# Reading a nanobody interface on a Treponema immunity protein

A tryptophan sits in the middle of this site, on a surface built from helices. Tryptophan is large, flat and mostly apolar, so a binder that covers it needs side chains of the right size and character. Around it are other greasy residues, and beyond those a ring of charged ones.

The target is an Immunity protein 30 domain-containing protein from Treponema. The binder is a nanobody, a single antibody domain that makes contact mainly through three loops, CDR1, CDR2 and CDR3. Structures and outcomes alike come from computation, not the laboratory, and whether any of these designs really binds is unknown.

Target sequence: MNELIKKYIELLFSEGNKNKRDIIINLGLLIEKNTDKENPTDYVQLLPSDLLVVNLSEEEKNYILDELIYFLSKGRNYYDSVIWAIGKSYDEKFIEKALETVIHEKLYVYKDVLQQINFVVDIIKSEKIDELLSTINLMLKFG

Starting nanobody: EVQLVESGGGVVQPGGSLRLSCVASRISSFSMFQAWYRQTPGNQRDWLATILDSGTTSYADSVKGRFTVSRDNAKNTVYLQMNSLRPEDTALYYCRDHMGEYWGQGTLVTVSS

Here is the predicted structure of the unmutated complex.
Amino acid sequence: MNELIKKYIELLFSEGNKNKRDIIINLGLLIEKNTDKENPTDYVQLLPSDLLVVNLSEEEKNYILDELIYFLSKGRNYYDSVIWAIGKSYDEKFIEKALETVIHEKLYVYKDVLQQINFVVDIIKSEKIDELLSTINLMLKFG
Amino acid sequence: EVQLVESGGGVVQPGGSLRLSCVASRISSFSMFQAWYRQTPGNQRDWLATILDSGTTSYADSVKGRFTVSRDNAKNTVYLQMNSLRPEDTALYYCRDHMGEYWGQGTLVTVSS
Repeated sequence: MNELIKKYIELLFSEGNKNKRDIIINLGLLIEKNTDKENPTDYVQLLPSDLLVVNLSEEEKNYILDELIYFLSKGRNYYDSVIWAIGKSYDEKFIEKALETVIHEKLYVYKDVLQQINFVVDIIKSEKIDELLSTINLMLKFG
Repeated sequence: EVQLVESGGGVVQPGGSLRLSCVASRISSFSMFQAWYRQTPGNQRDWLATILDSGTTSYADSVKGRFTVSRDNAKNTVYLQMNSLRPEDTALYYCRDHMGEYWGQGTLVTVSS
């Protein structure tokens, strides 16, 4: 496990760290950079120089994504940023886990969470994602 | 609903300066991941500058040293200070919120003598 990845995750969960949103954004950009894409987005140009040289293994990418899902489940705010970062995996399994967490923690009551979900699910489609979205819509109608 | 409104565009001579503003209408969607782009007719939008919530900034090589992005979180406003303007800076300038995939309507900057 890359030492810098461990440091960023430690900072994400550290009490008193005021820059958690920047950490979440940098982790999302790092995930996207290390997702197999021919044309990296403009966002990758924002990575700090120490992260820019990091090449994630599949295991390291999954570790970061699992930690982001865990962070989402702990009610620590930044919900839209965390969902955005998980979406940068373009991985239906992690997007499904994020949606399951949103349902379980009732995060769908927040408008910015709903907005971010809509952007993420436009990119990746699956039968289970459709079922989870239907569940969210029912919960919004009937409570 | 989030709405981004750019302002501050206009006509300026080469070597001049201009300050653009981008105001978000809804706080809940004003993210920490804001950027400026520009577009000339018949071309794709070009990324210029980005600012994170912490104040960390990044710039395209074409504008580095001439343009400065900044933000006033109390006013939900992002600024682009443009100095040493050149005729090739003539374009429609957009702000973007990367978290919500929102674009503003654009503000026109014309640099001509």

Residues are numbered sequentially along each chain, not by an antibody scheme.

## The site and the starting nanobody

The tryptophan is the target's W84. In the starting model, the binder's F33 (CDR1) nestles against it and against the target's I25, L29 and L46. Nearby, the binder's D53 (CDR2) pairs with the target's R21, and its Y37 (framework) hydrogen-bonds to the target's D42. Each trial below changes the parent sequence, meaning the best design so far.

## CDR1 and CDR2 beside L46

Trial 1. Is F30R + T50A likely to hurt the interaction with the target? F30 (CDR1) has no steady contact with the target. T50 (CDR2) rests against the target's L46.

Prediction: No, it should actually help. Both replacements are carried forward. A50 still rests against L46, and R30 touches nothing steadily. Elsewhere, the binder's M32 gains contact with S81 and W84, while some contacts of S54 and M99 are lost. Alanine is less polar than threonine, which may suit L46, but the contacts don't show which replacement matters.

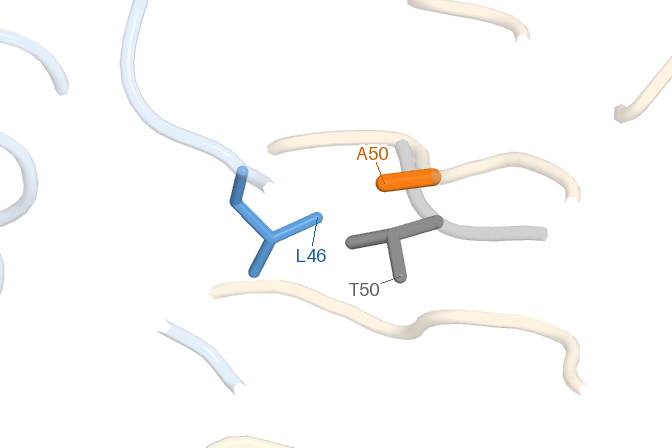
T50A in close-up, with the old side chain in gray, the new one in orange and the target's L46 in blue. Each close-up shows one of several predicted models, with close polar atoms joined by dashes; the text counts only contacts that most of the models share.

## The three loops from K111 to D22

Trial 2. Does S28R + S54R + M99Y improve complementarity at the interface? S28 (CDR1) sits against the target's K111, S54 (CDR2) hydrogen-bonds to D22, and M99 (CDR3) lies against Q115 and F119.

Prediction: No, binding worsens, and by a large margin. The parent sequence stays. The model doesn't place the new side chains reliably, so there are no new contacts to read. One possible factor is S28R, which puts a positive charge near the positive K111, but the three changes can't be separated.

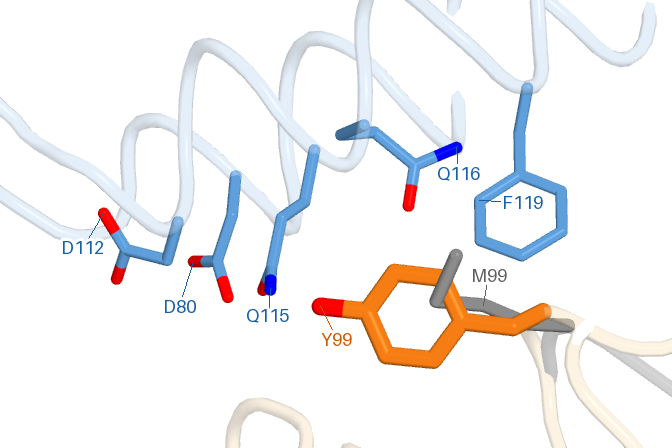
M99Y in close-up, with the target's D80, D112, Q115, Q116 and F119.

Trial 3. How does S28F + S29A + M32E affect how well the binder recognises the target? S28 still sits against K111. S29 (CDR1) touches D112 and hydrogen-bonds to Q115. M32 (CDR1) lies against I25, S81 and W84.

Prediction: Recognition suffers badly. The parent sequence stays. The new side chains have no dependable positions. M32E swaps an apolar side chain for a charged one beside I25 and W84, a plausible cost, though its two companions may contribute.

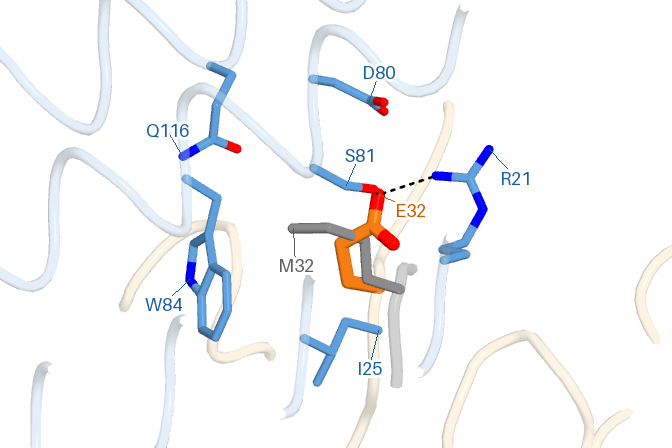
M32E in close-up, with the target's R21, I25, D80, S81, W84 and Q116.

Trial 4. Would the S28F + S54R variant outcompete the parent sequence for the target? The old S28 meets K111, and the old S54 hydrogen-bonds to D22.

Prediction: No, plausibly it would lose. The parent sequence is kept. Neither new side chain is placed with confidence. Both are much bulkier than serine, so crowding is a reasonable guess, but the pair was tested only together.

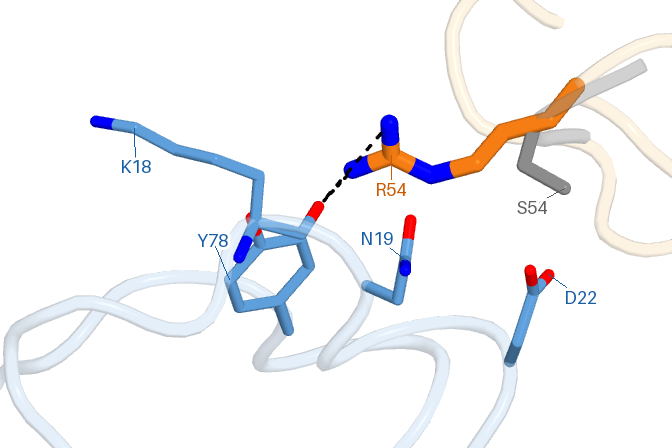
S54R in close-up, with the target's K18, N19, D22 and Y78.

Trial 5. Is M32F + R96Y + E101I likely to hurt the interaction? M32 touches I25, S81 and W84. R96 (CDR3) forms a salt bridge with D42 and also contacts Y43, including a hydrogen bond. E101 (CDR3) lies against F119.

Prediction: Yes, it likely hurts it. The parent sequence remains in place. The model gives no trustworthy new contacts, so the loss can't be assigned to any one of the three replacements.

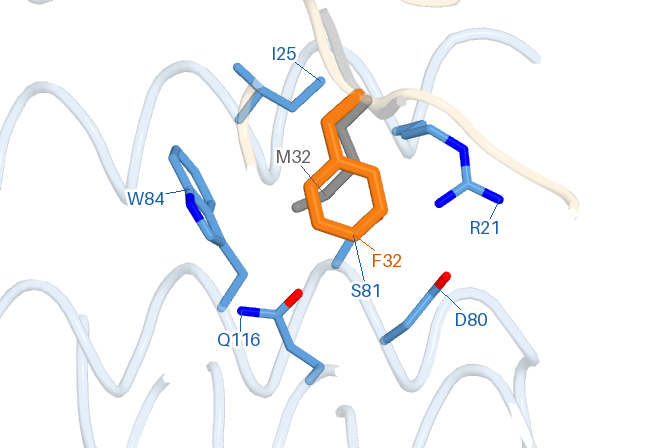
M32F in close-up, with the target's R21, I25, D80, S81, W84 and Q116.

## D22 and the W84 pocket

Trial 6. Does L52R improve complementarity at the interface? L52 (CDR2) lies against the target's D22, an apolar side chain beside an acid.

Prediction: Yes, binding improves. R52 joins the parent sequence. It forms a salt bridge with D22, hydrogen-bonds to N26 and to the backbone of D22 and L46, and touches I25. The likely reason is charge: a positive side chain now faces a negative one. As the only change, L52R can take the credit for this predicted gain.

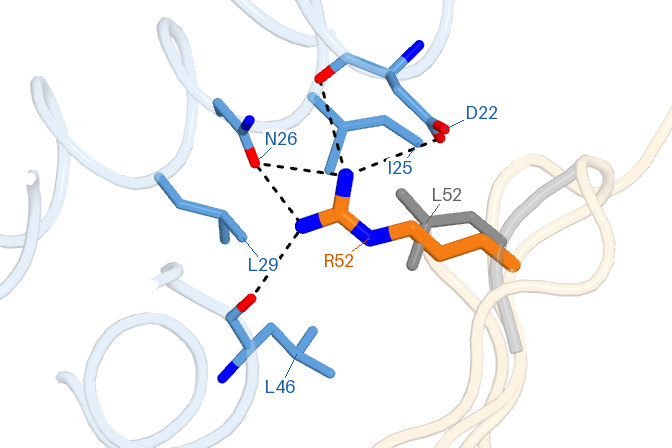
L52R in close-up, with the target's D22, I25, N26, L29 and L46.

Trial 7. What does F33L do to the binder's recognition of the target? F33 (CDR1) fills the space beside I25, L46 and W84.

Prediction: Recognition suffers. F33 stays. L33 keeps only a marginal contact with L46, and R52 loses its hydrogen bond to L46's backbone. Leucine is smaller than phenylalanine and has no ring, so it probably fills the pocket less well.

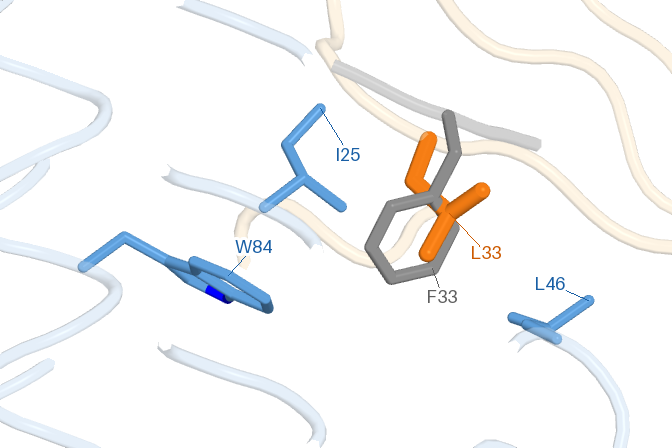
F33L in close-up, with the target's I25, L46 and W84.

Trial 8. Would the S28K + F33Y + S54Y variant outcompete the parent sequence? S28 meets K111, F33 touches I25, L46 and W84, and S54 hydrogen-bonds to D22.

Prediction: No, plausibly it would lose, and heavily. The parent sequence is unchanged. None of the new side chains is modelled reliably. S28K sets lysine near lysine, where like charges should repel, but this trial can't say how much each replacement costs.

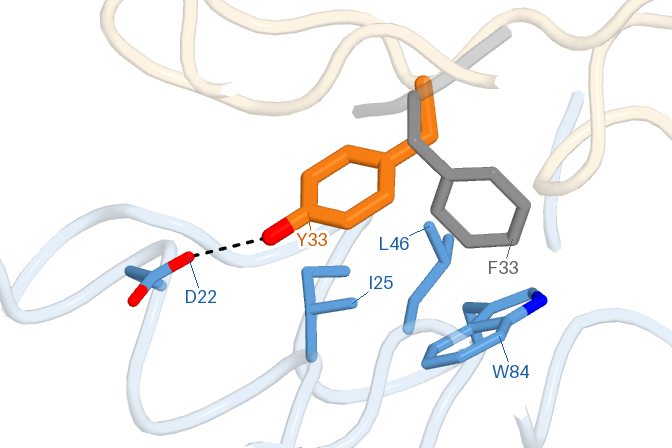
F33Y in close-up, with the target's D22, I25, L46 and W84.

## CDR3 and CDR2 along Y43 and L46

Trial 9. Is H98L likely to hurt the interaction? H98 (CDR3) lies against W84, and its backbone hydrogen-bonds to the same residue.

Prediction: No, the interaction probably stays the same. H98 is kept for now. L98 touches Y43 instead, and the backbone hydrogen bond to W84 survives. M99 gains contact with S81 and W84, while M32 loses I25 and S81. These gains and losses may roughly cancel.

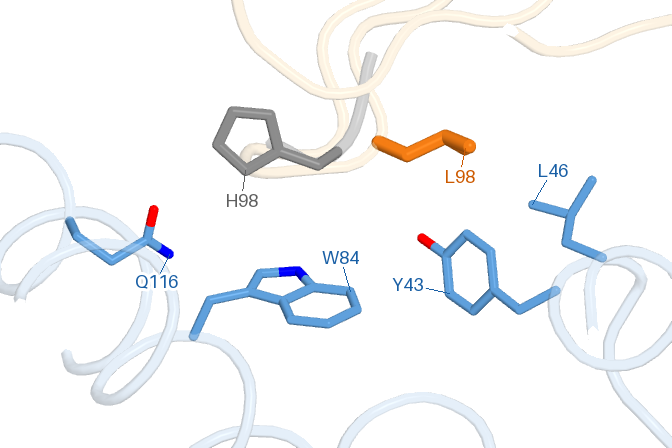
H98L in close-up, with the target's Y43, L46, W84 and Q116.

Trial 10. Does S58N improve complementarity at the interface? S58 (CDR2) has only a glancing contact with L46.

Prediction: No, binding is unchanged. S58 stays. N58 makes the same slight contact. Exchanging one small polar residue for another at so light a contact probably leaves little to gain or lose.

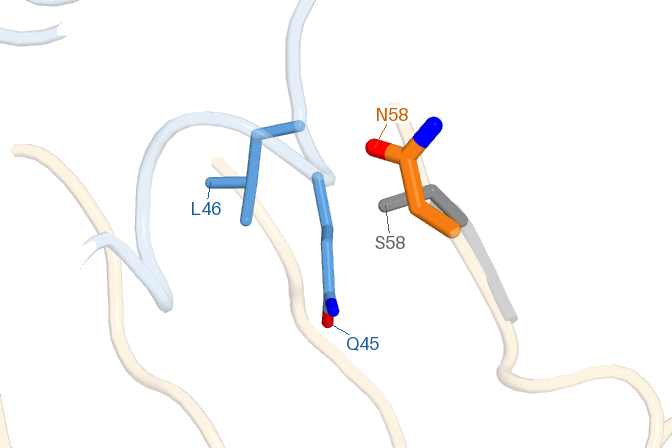
S58N in close-up, with the target's Q45 and L46.

Trial 11. What is the effect of R96H on recognition? In this parent sequence, R96 (CDR3) forms a salt bridge with D42.

Prediction: Recognition looks essentially the same. R96 is retained. H96 gives up the salt bridge but lies against Y43 and hydrogen-bonds to it, through both side chain and backbone. The new contacts with Y43 may make up for the lost charge pair.

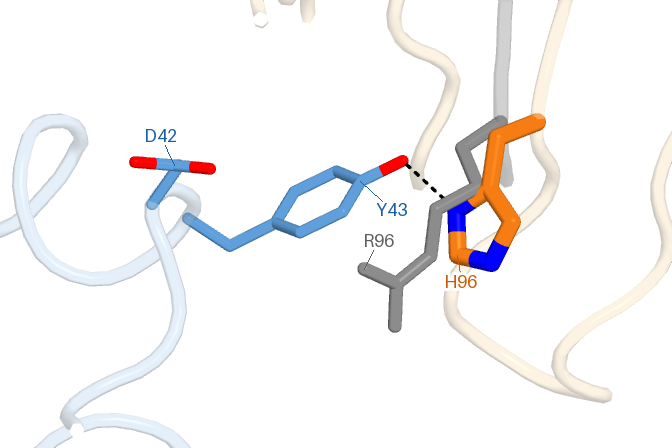
R96H in close-up, with the target's D42 and Y43.

## Across D22, W84 and D80

Trial 12. Would the S28D + R52S variant outcompete the parent sequence? S28 meets K111. R52 forms a salt bridge with D22, hydrogen-bonds to N26 and to the backbone of D22 and L46, and touches I25.

Prediction: No, plausibly it would lose by a wide margin. The parent sequence holds. The new side chains aren't placed with confidence. Serine is short and uncharged, so it can't replace arginine's salt bridge with D22, a likely part of the loss. S28D may add to it.

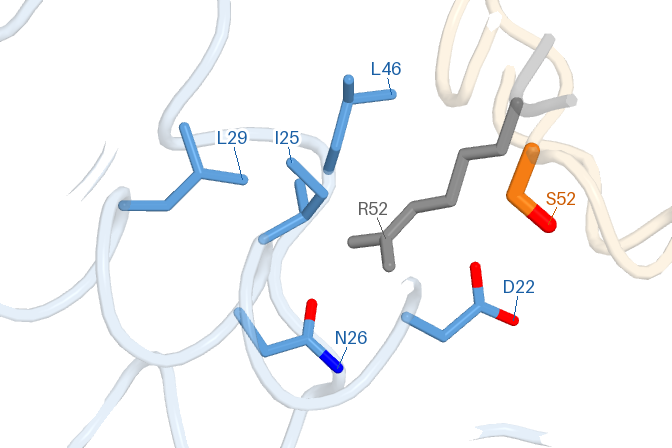
R52S in close-up, with the target's D22, I25, N26, L29 and L46.

Trial 13. Is M32I + H98L + G100R likely to hurt the interaction? M32 touches R21, I25, S81 and W84. H98 lies against W84, with a backbone hydrogen bond to it. G100 (CDR3) has no steady contact.

Prediction: No, it should actually help. All three replacements are carried forward. I32 keeps only R21, L98 meets Y43 and retains the backbone bond to W84, and R100 forms a salt bridge with D80. M99 shifts towards I25 and W84, away from Q115 and F119. The new pairing of opposite charges at D80 is an attractive explanation, but G100R was never tested alone.

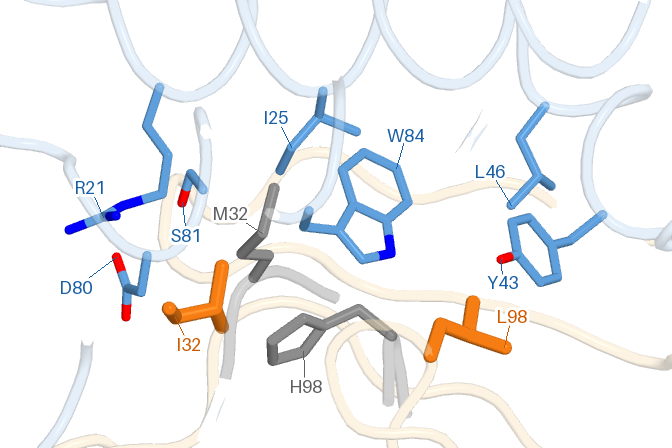
M32I and H98L in close-up, with the target's R21, I25, Y43, L46, D80, S81 and W84.

Trial 14. Does F33A + R52Y improve complementarity at the interface? F33 touches I25, L29, L46 and W84. R52 has its salt bridge with D22, hydrogen bonds to N26 and D22's backbone, and contact with I25.

Prediction: No, binding worsens greatly. The parent sequence stays. A33 just grazes I25. Y52 still reaches D22, I25 and N26, but without a salt bridge. The backbone hydrogen bonds from L98 to W84 and from M99 to Q116 also disappear. Losing both the bulk at 33 and the positive charge at 52 probably hurts, in shares this trial can't divide.

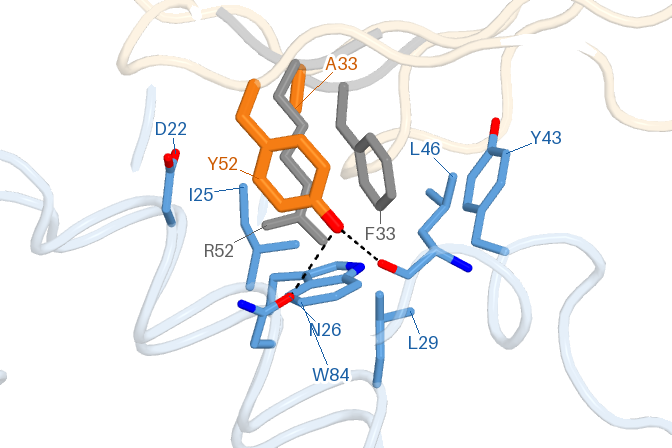
R52Y and F33A in close-up, with the target's D22, I25, N26, L29, Y43, L46 and W84.

## The W84 pocket and the L46 rim

Trial 15. How does F33Y, on its own, affect recognition? F33 again touches I25, L29, L46 and W84.

Prediction: Recognition looks essentially the same. F33 is kept. Y33 retains only I25 among those contacts, while R96 regains its salt bridge with D42. Tyrosine keeps the aromatic ring, which may be why it is tolerated where leucine was not. The heavy loss in trial 8 may therefore owe more to the other replacements, although the parent sequence has changed since then.

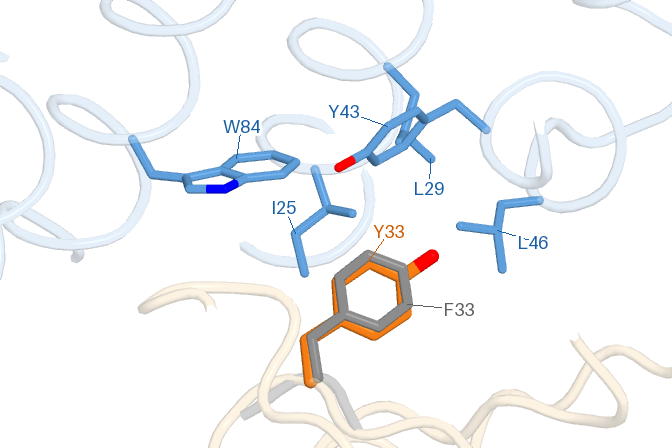
F33Y in close-up, with the target's I25, L29, Y43, L46 and W84.

Trial 16. Would the R52L + S58A + E101D variant outcompete the parent sequence? R52 holds its salt bridge with D22 and its hydrogen bonds. S58 rests against L46. E101 forms a salt bridge with K88, hydrogen-bonds to Y43 and touches F119.

Prediction: No, plausibly it would lose. The parent sequence remains. L52 touches only I25, A58 meets Q45 and L46, and D101 keeps only F119. Lost charge pairs at D22 and K88 are the likely cause, though their shares are unknown.

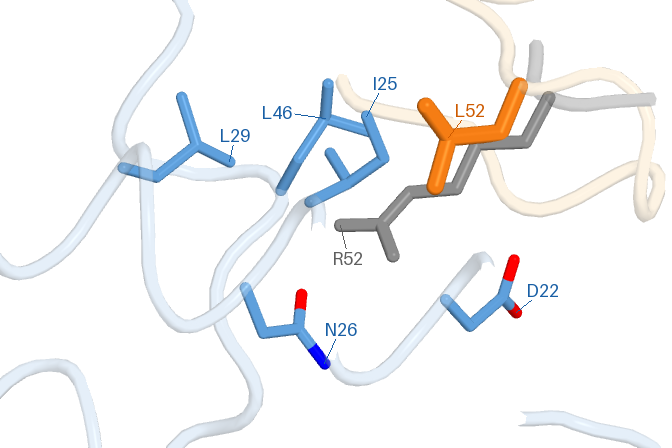
R52L in close-up, with the target's D22, I25, N26, L29 and L46.

Trial 17. Is S58V likely to hurt the interaction? S58 rests against L46.

Prediction: No, the interaction probably stays the same. S58 is kept. V58 makes the same contact with L46, so its more apolar side chain seems to bring no clear advantage.

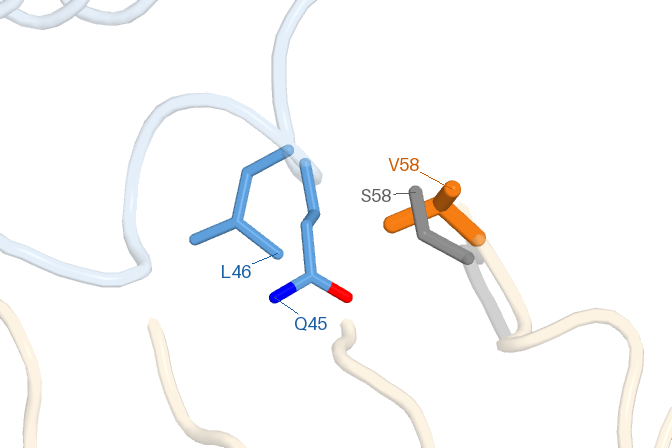
S58V in close-up, with the target's Q45 and L46.

## The complete interface

The best design overall is the parent sequence produced by trial 13. It differs from the start by F30R, M32I, T50A, L52R, H98L and G100R, and is predicted to be far better, with moderate confidence in the modelled interface.

Final design: EVQLVESGGGVVQPGGSLRLSCVASRISSRSIFQAWYRQTPGNQRDWLAAIRDSGTTSYADSVKGRFTVSRDNAKNTVYLQMNSLRPEDTALYYCRDLMREYWGQGTLVTVSS

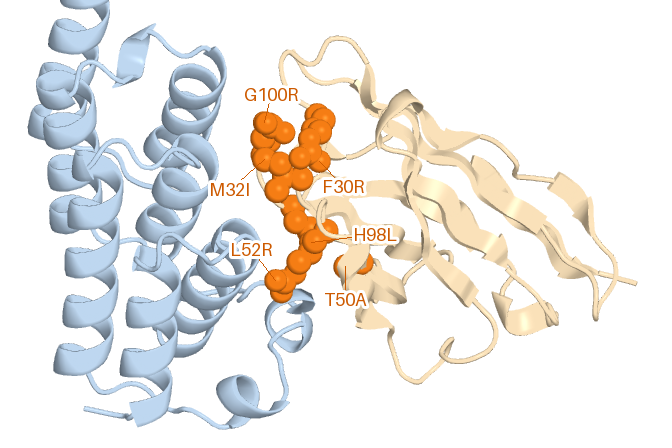
The whole final complex, with the target in pale blue, the binder in pale orange and the side chains that differ from the start as orange spheres.

## What this target wants from a binder

The predictions favor an aromatic side chain at position 33, against I25, L29, L46 and W84. Phenylalanine serves well and tyrosine alone does about equally well. Leucine alone is worse, and alanine appears only in a paired variant that loses heavily.

At position 52 they favor arginine, facing D22. Going from leucine to arginine helps on its own, and every variant that later removes the arginine does worse, though always alongside other changes.

Arginine at 100, facing D80, belongs to a winning set, as does isoleucine at 32. Neither is proven alone. Glutamate at 101, which pairs with K88, looks worth keeping, since both variants that change it lose in company.

Some positions are more forgiving. H98L, R96H, S58N and S58V each leave the prediction about level when made alone.

The changes to avoid, with less certainty, are larger or charged replacements at S28 and S54. Every variant carrying one loses, but none tests either position by itself. The safest reading is to keep the aromatic ring over the W84 pocket, keep positive charge opposite D22, and leave the small serines at the edge alone until single replacements say otherwise.